Reading a Globin-Domain Surface Through Changes in a Small Helical Binder

The target, a globin domain-containing protein from Bacteriovoracales: MRERKKTWDQKVMLAEESFLRARNNITFAKRFYQNLFLLNPEIQDYFKNTDFKYQEKALMNGLNILFSYLHKDEFARTQVSRLSKVHNIDGLKIHPYLYYYWIEALIITIQEFDTSWHDDLAYYLREVINYPISFFTSQYFIAHE
The starting binder, a minibinder of 91 residues: MSNFEKIKQKYHQKLFDQLEEQGLEEDADEVLELFEIRMDNFGASMKEDGEDLDEEELQEFFESILKTIEKGREEGIHPKVALVRLLFFII

Modelled complex:
Amino acid sequence: MRERKKTWDQKVMLAEESFLRARNNITFAKRFYQNLFLLNPEIQDYFKNTDFKYQEKALMNGLNILFSYLHKDEFARTQVSRLSKVHNIDGLKIHPYLYYYWIEALIITIQEFDTSWHDDLAYYLREVINYPISFFTSQYFIAHE
Amino acid sequence: MSNFEKIKQKYHQKLFDQLEEQGLEEDADEVLELFEIRMDNFGASMKEDGEDLDEEELQEFFESILKTIEKGREEGIHPKVALVRLLFFII
């Protein structure tokens, strides 16, 4: 009960601090994809032609931008705005439920590496990460209505 | 113009040429805009982390993206979808 009275800014701070502790391990991105593919093996097929050396780096860059967006960083907000202008997603083969596996894999991986983990962090992480992602998933339903 | 920007411009043109060869020039504006957004994010994060890819490593990186799109097209996946799947799951 008391943990759920935190402000948005407090949840973002706690979630980001957990991520920053976990990403100090250089194998974080590799483990994330391992966890993602264990949770949903169908997702692995999306990456069968992927050079994971660069995919792992791209993941870490994307996560940095995600948390910068939550801090209302001007550059990150500009990038989200630019992405919103690429609004024709007709024929997109990425169903929104795949983002739930992405989020869960991220949380599991953070938990594995965060030496200061406590279970409330899972709720904070899920809430704050889902906010920008829900913008992209709503675009899928609009395009398919 | 930085080395990253020069190489990005080169691969922007290469991606357009690839889309044209595949008969997809009408979709090119959307695909290239998504490419530009993602590469700007990558370039900015690279500077903030103090990580520099040399020119050869940057070319390998961009080549890997174009190859992924090309192979996806061979499997019936539109370049827009391949690019979104590859890069969108990151953010």
């Amino acid at each position: 009960m008391r943990e759920r009275k935190k402000t948005w800014d407090q949840k973002v701070m706690l979630a980001e601090e957990s991520f920053l502790r976990a990403r100090n391990n250089i194998t974080f991105a590799k483990r994330f994809y391992q966890n993602l593919f264990l949770l949903n093996p169908e997702i692995q097929d999306y990456f069968k032609n992927t050079d994971f050396k660069y995919q792992e780096k791209a993941l870490m860059n994307g996560l940095n931008i995600l948390f910068s967006y939550l801090h209302k960083d001007e550059f990150a907000r500009t990038q989200v705005s630019r992405l919103s202008k690429v609004h024709n997603i007709d024929g997109l083969k990425i169903h929104p439920y795949l983002y739930y596996y992405w989020i869960e894999a991220l949380i599991i991986t953070i938990q594995e590496f965060d030496t200061s983990w406590h279970d409330d962090l899972a709720y904070y992480l899920r809430e704050v990460i889902n906010y920008p992602i829900s913008f992209f998933t709503s675009q899928y339903f609009i395009a398919h209505e | 113009m930085s080395n990253f920007e020069k190489i990005k411009q080169k691969y922007h043109q290469k991606l357009f040429d690839q889309l044209e060869e595949q008969g997809l020039e009408e979709d090119a504006d959307e695909v290239l805009e998504l490419f530009e957004i993602r590469m700007d994010n990558f370039g900015a994060s690279m500077k903030e982390d103090g990580e520099d890819l040399d020119e050869e490593e940057l070319q390998e990186f961009f080549e890997s993206i174009l190859k992924t799109i090309e192979k996806g097209r061979e499997e019936g996946i539109h370049p827009k979808v391949a690019l979104v799947r590859l890069l969108f799951f990151i953010i």

The structures here are computed models, and each outcome is a forecast of how binding changes, not a laboratory measurement.

The target's site has two characters. One is greasy and aromatic, with Phe47, Leu59, Ile65, Leu66, Leu83, Tyr99 and Trp102. The other is polar, with the loop residues Lys48, Asn49 and Thr50 and, nearby, Tyr54, Gln55 and Lys57. The binder meets the site with helices 2, 3 and 4 and with the short loop that ends its chain. In the starting model, Phe89 in that loop reaches Phe47, Tyr99 and Trp102, while Glu75 on helix 3 forms a salt bridge with Lys48.

Each design below changes the parent, meaning the best design so far. A substitution is carried forward only when the prediction improves.

Phe88 lies near the end of the binder's helix 4. What does changing phenylalanine 88 to aspartate do? Predicted binding is weaker, so the starting design remains the parent. Phe88 rests against the target's Tyr99, and the model finds no dependable position for Asp88. A small, charged side chain is probably a poor replacement for an aromatic ring beside a tyrosine.

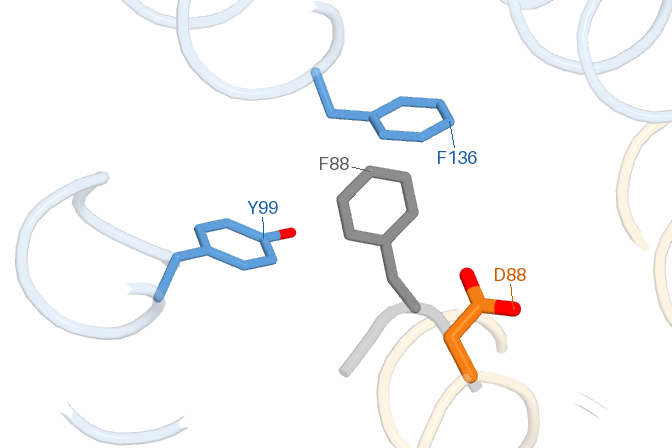
Phenylalanine 88 to aspartate, with the variant laid onto the earlier design's pose: old side chain gray, new one orange, and the target's Tyr99 and Phe136 blue. Each close-up shows one of several predicted models, with close polar atoms joined by dashes; the text follows the consensus of the predictions, so the two can differ.

On helix 2, how does the binder respond to isoleucine 37 to leucine, a swap between two greasy side chains of equal size? It is a poorer predicted binder, and the parent stands. Ile37 packs against the target's Arg82 and Leu83, whereas Leu37 has no clearly modelled placement. Since size and greasiness hardly change, the side chain's shape may matter here.

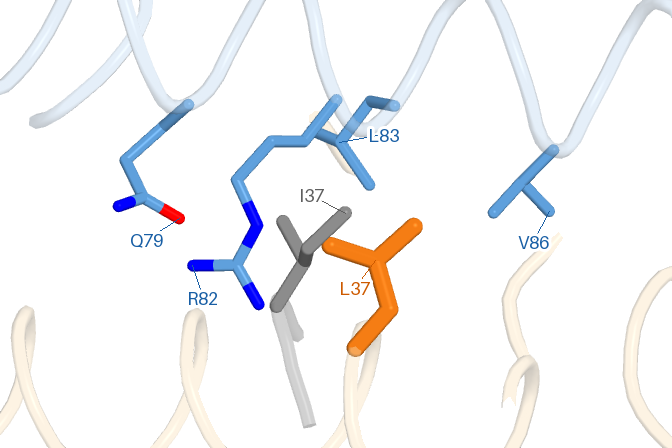
Isoleucine 37 to leucine, shown with the target's Gln79, Arg82, Leu83 and Val86.

Returning to helix 4, would phenylalanine 88 to isoleucine serve, being greasy where aspartate is charged? This design is inferior by the score, and phenylalanine stays. The contact with the target's Tyr99 is again left without a reliable replacement. Taken with the aspartate result, this suggests that greasiness alone is not enough and that the aromatic ring itself is useful.

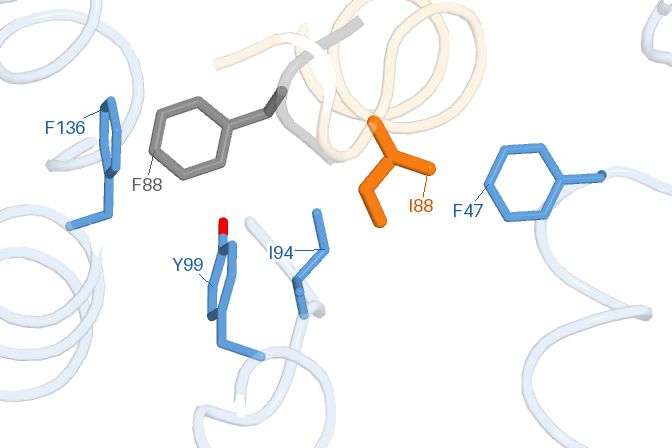
Phenylalanine 88 to isoleucine, shown with the target's Phe47, Ile94, Tyr99 and Phe136.

What about isoleucine 37 to threonine, which keeps a branched shape but adds a polar group? The design comes out behind in the prediction, so Ile37 is retained. Its packing on the target's Arg82 and Leu83 gives way to a side chain whose position the model leaves uncertain. Threonine is less greasy, which probably suits Leu83 less well.

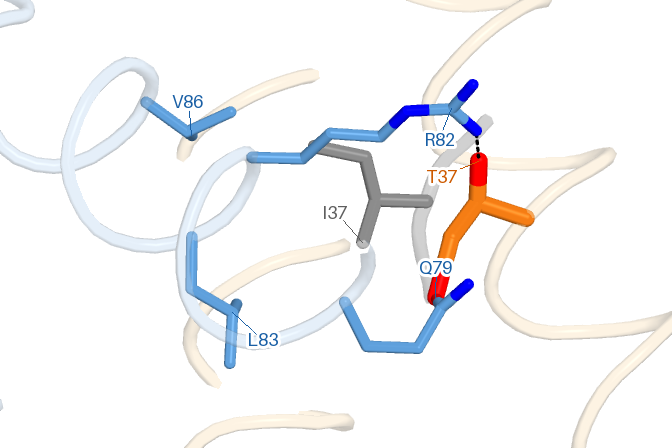
Isoleucine 37 to threonine, shown with the target's Gln79, Arg82, Leu83 and Val86.

Phe61 is on helix 3, facing the target's Tyr54. Can phenylalanine 61 to arginine work there? The modelled interaction gets weaker, and the parent is unchanged. Phe61 packs on Tyr54, but Arg61 cannot be placed with confidence. The likely cost is the exchange of an aromatic ring for a long, charged chain.

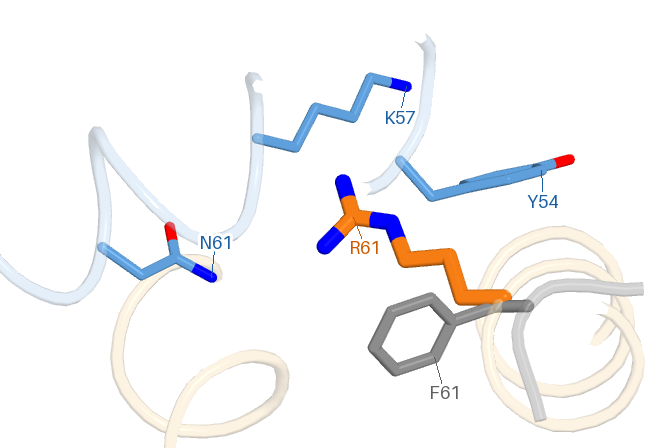
Phenylalanine 61 to arginine, shown with the target's Tyr54, Lys57 and Asn61.

Near the start of helix 4, what follows from valine 81 to tyrosine? Predicted binding is weaker, and valine remains. Val81 sits against the target's Leu92 and Lys93, and no trustworthy contact is modelled for Tyr81. Tyrosine is much larger than valine, so a lack of room is a plausible reason, though the model does not show it directly.

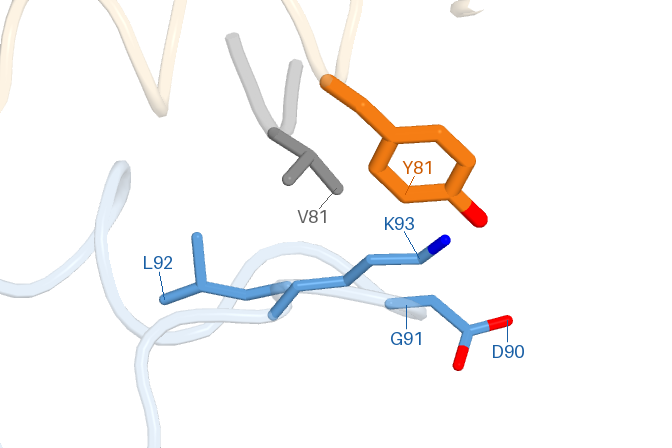
Valine 81 to tyrosine, shown with the target's Asp90, Gly91, Leu92 and Lys93.

Ile90 belongs to the loop at the end of the binder. What happens with isoleucine 90 to threonine, a more polar side chain in a largely greasy area? The design is far superior by the score and becomes the new parent. Ile90 packs on the target's Ala58, Leu59 and Gly62. Thr90 keeps the first two contacts, and its backbone now hydrogen-bonds with the backbone of Gly62. Elsewhere, the binder's Glu57 gains a salt bridge with the target's Lys57 while Glu51 loses its own, and Phe61 adds contact with Ala58. The smaller greasy surface of threonine seems to suit this spot.

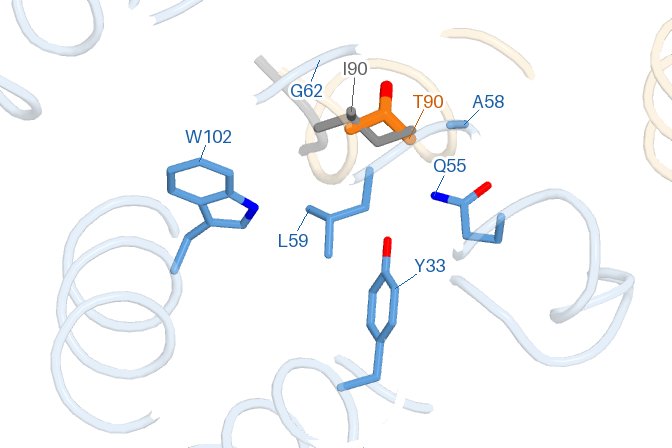
Isoleucine 90 to threonine, shown with the target's Tyr33, Gln55, Ala58, Leu59, Gly62 and Trp102.

Thr68 is on helix 3, beside the target's polar loop. Does threonine 68 to glutamine, which is longer but still polar, help? It is a poorer predicted binder than the parent, which keeps Thr68. The threonine side chain hydrogen-bonds to the backbone of Asn49 and packs on that residue. Gln68 bonds to and packs on Thr50 instead. The binder's Glu75 gains a hydrogen bond to Asn49, but this does not make up the difference. Glutamine's extra length probably carries it past the better partner.

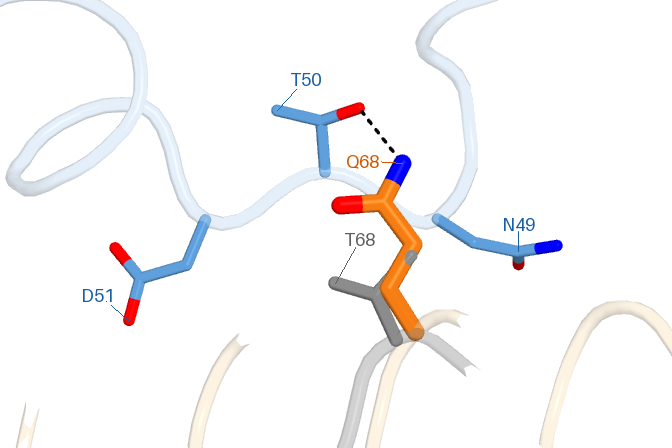
Threonine 68 to glutamine, shown with the target's Asn49, Thr50 and Asp51.

Now two substitutions arrive together: glutamate 60 to methionine on helix 3 and arginine 85 to leucine on helix 4. How does the pair fare? The modelled interaction gets much weaker, and neither is kept. Glu60 hydrogen-bonds to the target's Tyr54 and packs on it, while Arg85 packs on Tyr46. Neither replacement has a well-defined position. Methionine cannot offer glutamate's charged, hydrogen-bonding group, but the pair does not show which change costs more.

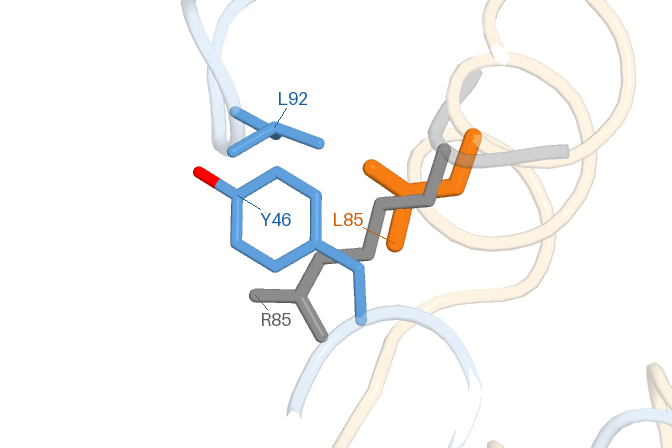
Arginine 85 to leucine, with the variant laid onto the earlier design's pose, shown with the target's Tyr46 and Leu92.

On helix 3, what does lysine 71 to glutamate do by reversing the charge? The design comes out far behind in the prediction, and lysine stays. Lys71 packs on the target's Asn49, a contact that Glu71 makes only faintly. Two binder neighbors also lose bonds: Asn41 to Gln79, and Thr68 to the backbone of Asn49. The charge reversal may disturb this polar corner, although the contacts do not prove that it is the cause.

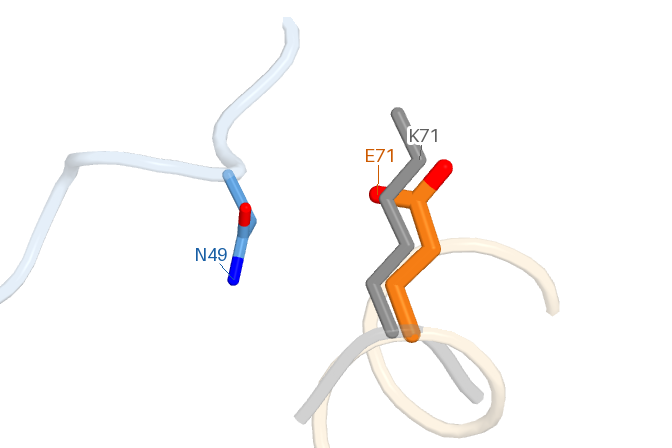
Lysine 71 to glutamate, shown with the target's Asn49.

Ile91 is the binder's last residue. Would isoleucine 91 to glutamine benefit from polarity, as position 90 does? Predicted binding is weaker, and Ile91 is kept. In the parent, it packs on the target's Leu83. Gln91 gives that up, though its backbone hydrogen-bonds with the backbones of Gly62 and Leu63. The binder's Leu86 also loses its backbone hydrogen bond to Gln55. A polar side chain is probably a poor match for greasy Leu83.

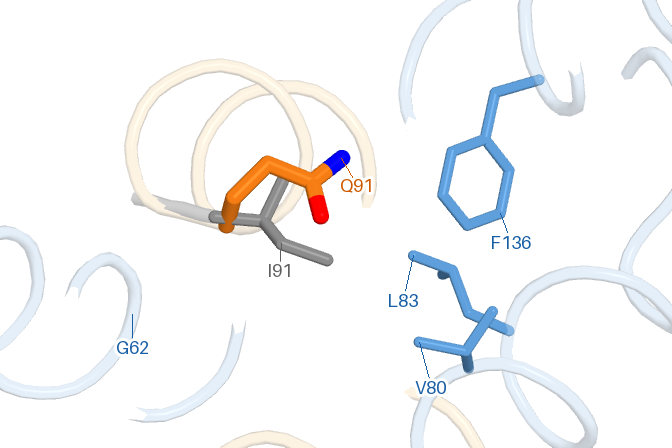
Isoleucine 91 to glutamine, shown with the target's Gly62, Val80, Leu83 and Phe136.

Leu34 sits on helix 2, next to the target's Val86. Does leucine 34 to tryptophan gain from a larger greasy surface? The design is a far poorer predicted binder, so the parent holds. Trp34 still packs on Val86, but the surroundings shift. Binder Glu33 loses its salt bridge with Arg82, Arg38 its hydrogen bond to Gln55, and Asn41 its packing on Ile65. A few new contacts form, including Phe42 on Ala58. The bulk of tryptophan probably upsets its neighbors more than it helps.

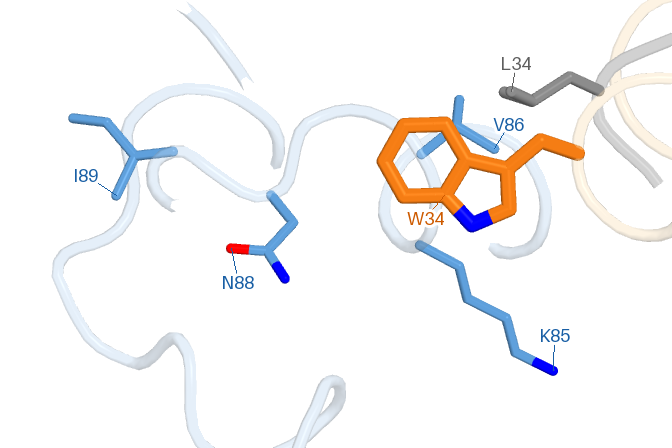
Leucine 34 to tryptophan, shown with the target's Lys85, Val86, Asn88 and Ile89.

What if phenylalanine 61 to histidine, on helix 3, is combined with isoleucine 91 to leucine in the end loop? The pair is superior by the score, and both substitutions enter the new parent. His61 keeps the packing on the target's Tyr54 but loses Ala58. Leu91 packs on Phe136 rather than Leu83. The binder's Asn41 also packs on Gln79, and Glu75 hydrogen-bonds to Asn49. Histidine remains aromatic and leucine remains greasy, which may be why both are tolerated, but the gain cannot be assigned to either one.

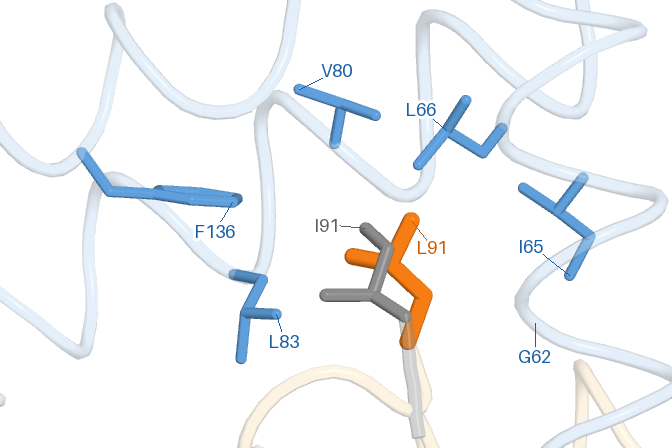
Isoleucine 91 to leucine, shown with the target's Gly62, Ile65, Leu66, Val80, Leu83 and Phe136.

Position 90 now holds threonine. What does threonine 90 to serine do by trimming it further? Predicted binding is stronger, and serine joins the parent. Ser90 packs on the target's Ala58 and Leu59, just as Thr90 does, so the contacts do not explain the gain. A small side chain with a hydroxyl group appears to suit this place.

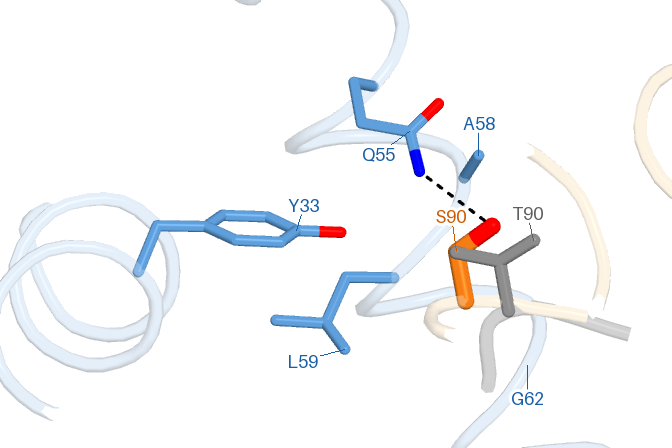
Threonine 90 to serine, shown with the target's Tyr33, Gln55, Ala58, Leu59 and Gly62.

How does the parent take lysine 71 to arginine on helix 3 together with leucine 86 to phenylalanine on helix 4? The modelled interaction gets far weaker, and both are dropped. Arg71 still packs on the target's Asn49. Leu86, by contrast, packs on Thr50 and makes a backbone hydrogen bond to Gln55, and Phe86 keeps neither, packing on Gln55 instead. The larger ring may fit poorly, but the two effects remain unseparated.

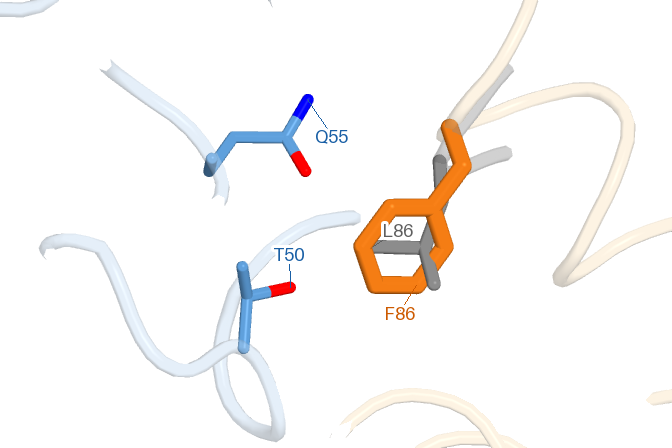
Leucine 86 to phenylalanine, shown with the target's Thr50 and Gln55.

Next come isoleucine 37 to asparagine on helix 2 and histidine 61 back to phenylalanine on helix 3. Where does this pair land? It comes out far behind in the prediction, leaving Ile37 and His61 in place. Asn37 hydrogen-bonds to the target's Gln79 but loses the packing on Arg82 and Leu83. Phe61 still packs on Tyr54. The binder's Glu33 and Asp40 both lose their salt bridges with Arg82. Polar asparagine is probably a poor substitute for greasy isoleucine, yet the share due to position 61 is unknown.

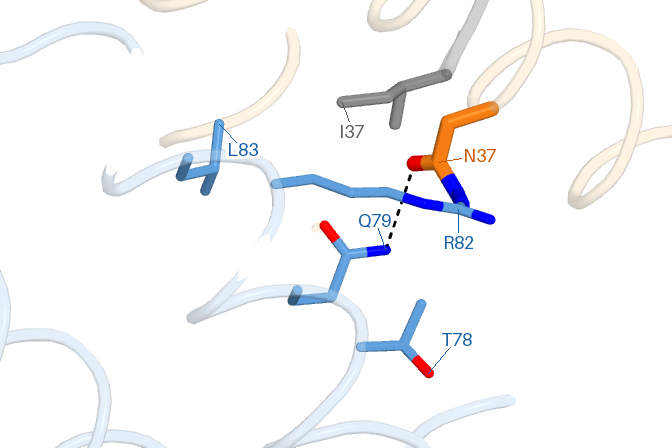
Isoleucine 37 to asparagine, shown with the target's Thr78, Gln79, Arg82 and Leu83.

Arg38 is the neighbor of Ile37 on helix 2. Can arginine 38 to glutamine, shorter and uncharged, do its job? It is a far poorer predicted binder, and arginine stays. Arg38 hydrogen-bonds to the target's Gln55 and packs on Ala58, while Gln38 holds no lasting contact with the target. The binder's Ser64 gains packing on Tyr54, which does not compensate. Glutamine is probably too short to replace arginine's reach.

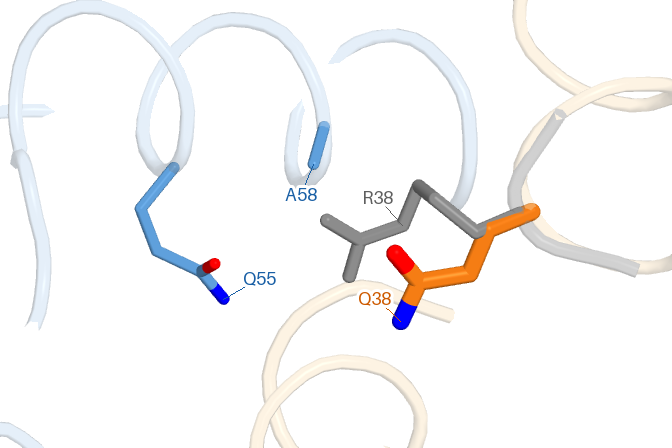
Arginine 38 to glutamine, shown with the target's Gln55 and Ala58.

The best design overall is therefore the parent left standing, with histidine 61, serine 90 and leucine 91. It is predicted to bind far better than the starting design, and its interface is modelled with confidence.

The final binder: MSNFEKIKQKYHQKLFDQLEEQGLEEDADEVLELFEIRMDNFGASMKEDGEDLDEEELQEHFESILKTIEKGREEGIHPKVALVRLLFFSL

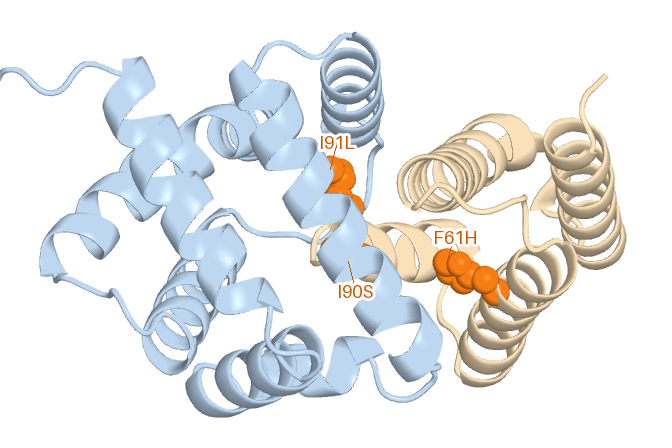
The whole final complex, with the target pale blue, the binder pale orange, and the side chains that differ from the start as orange spheres.

What does this target want from a binder? At the end loop, the predictions favor a small hydroxyl side chain at position 90, where threonine improves on isoleucine and serine improves on threonine. Next to it, position 91 favors a greasy side chain: glutamine does worse than isoleucine, and leucine does well, though only tested alongside histidine 61. In the final model, Leu91 packs on the target's Gly62, Ile65, Leu66 and Leu83.

On helix 2, the predictions favor isoleucine at 37, against the target's Arg82 and Leu83, with leucine and threonine both worse. They also favor leucine rather than bulky tryptophan at 34, and a long, charged arginine at 38 to reach Gln55 and Ala58. On helix 4, position 88 calls for an aromatic ring near Tyr99, and position 81 for something smaller than tyrosine.

Helix 3 faces the polar side. Threonine at 68 suits the backbone of Asn49 better than glutamine does, and lysine at 71 is much preferred to glutamate. Position 61, beside Tyr54, appears to want an aromatic side chain rather than arginine; histidine is in the best design, but its own contribution is unproven. Glu60, Arg85 and Leu86 are best left alone for now, because they changed only in pairs that did far worse. The things to avoid are charge or polarity against the greasy patches, and extra bulk where a modest side chain already fits.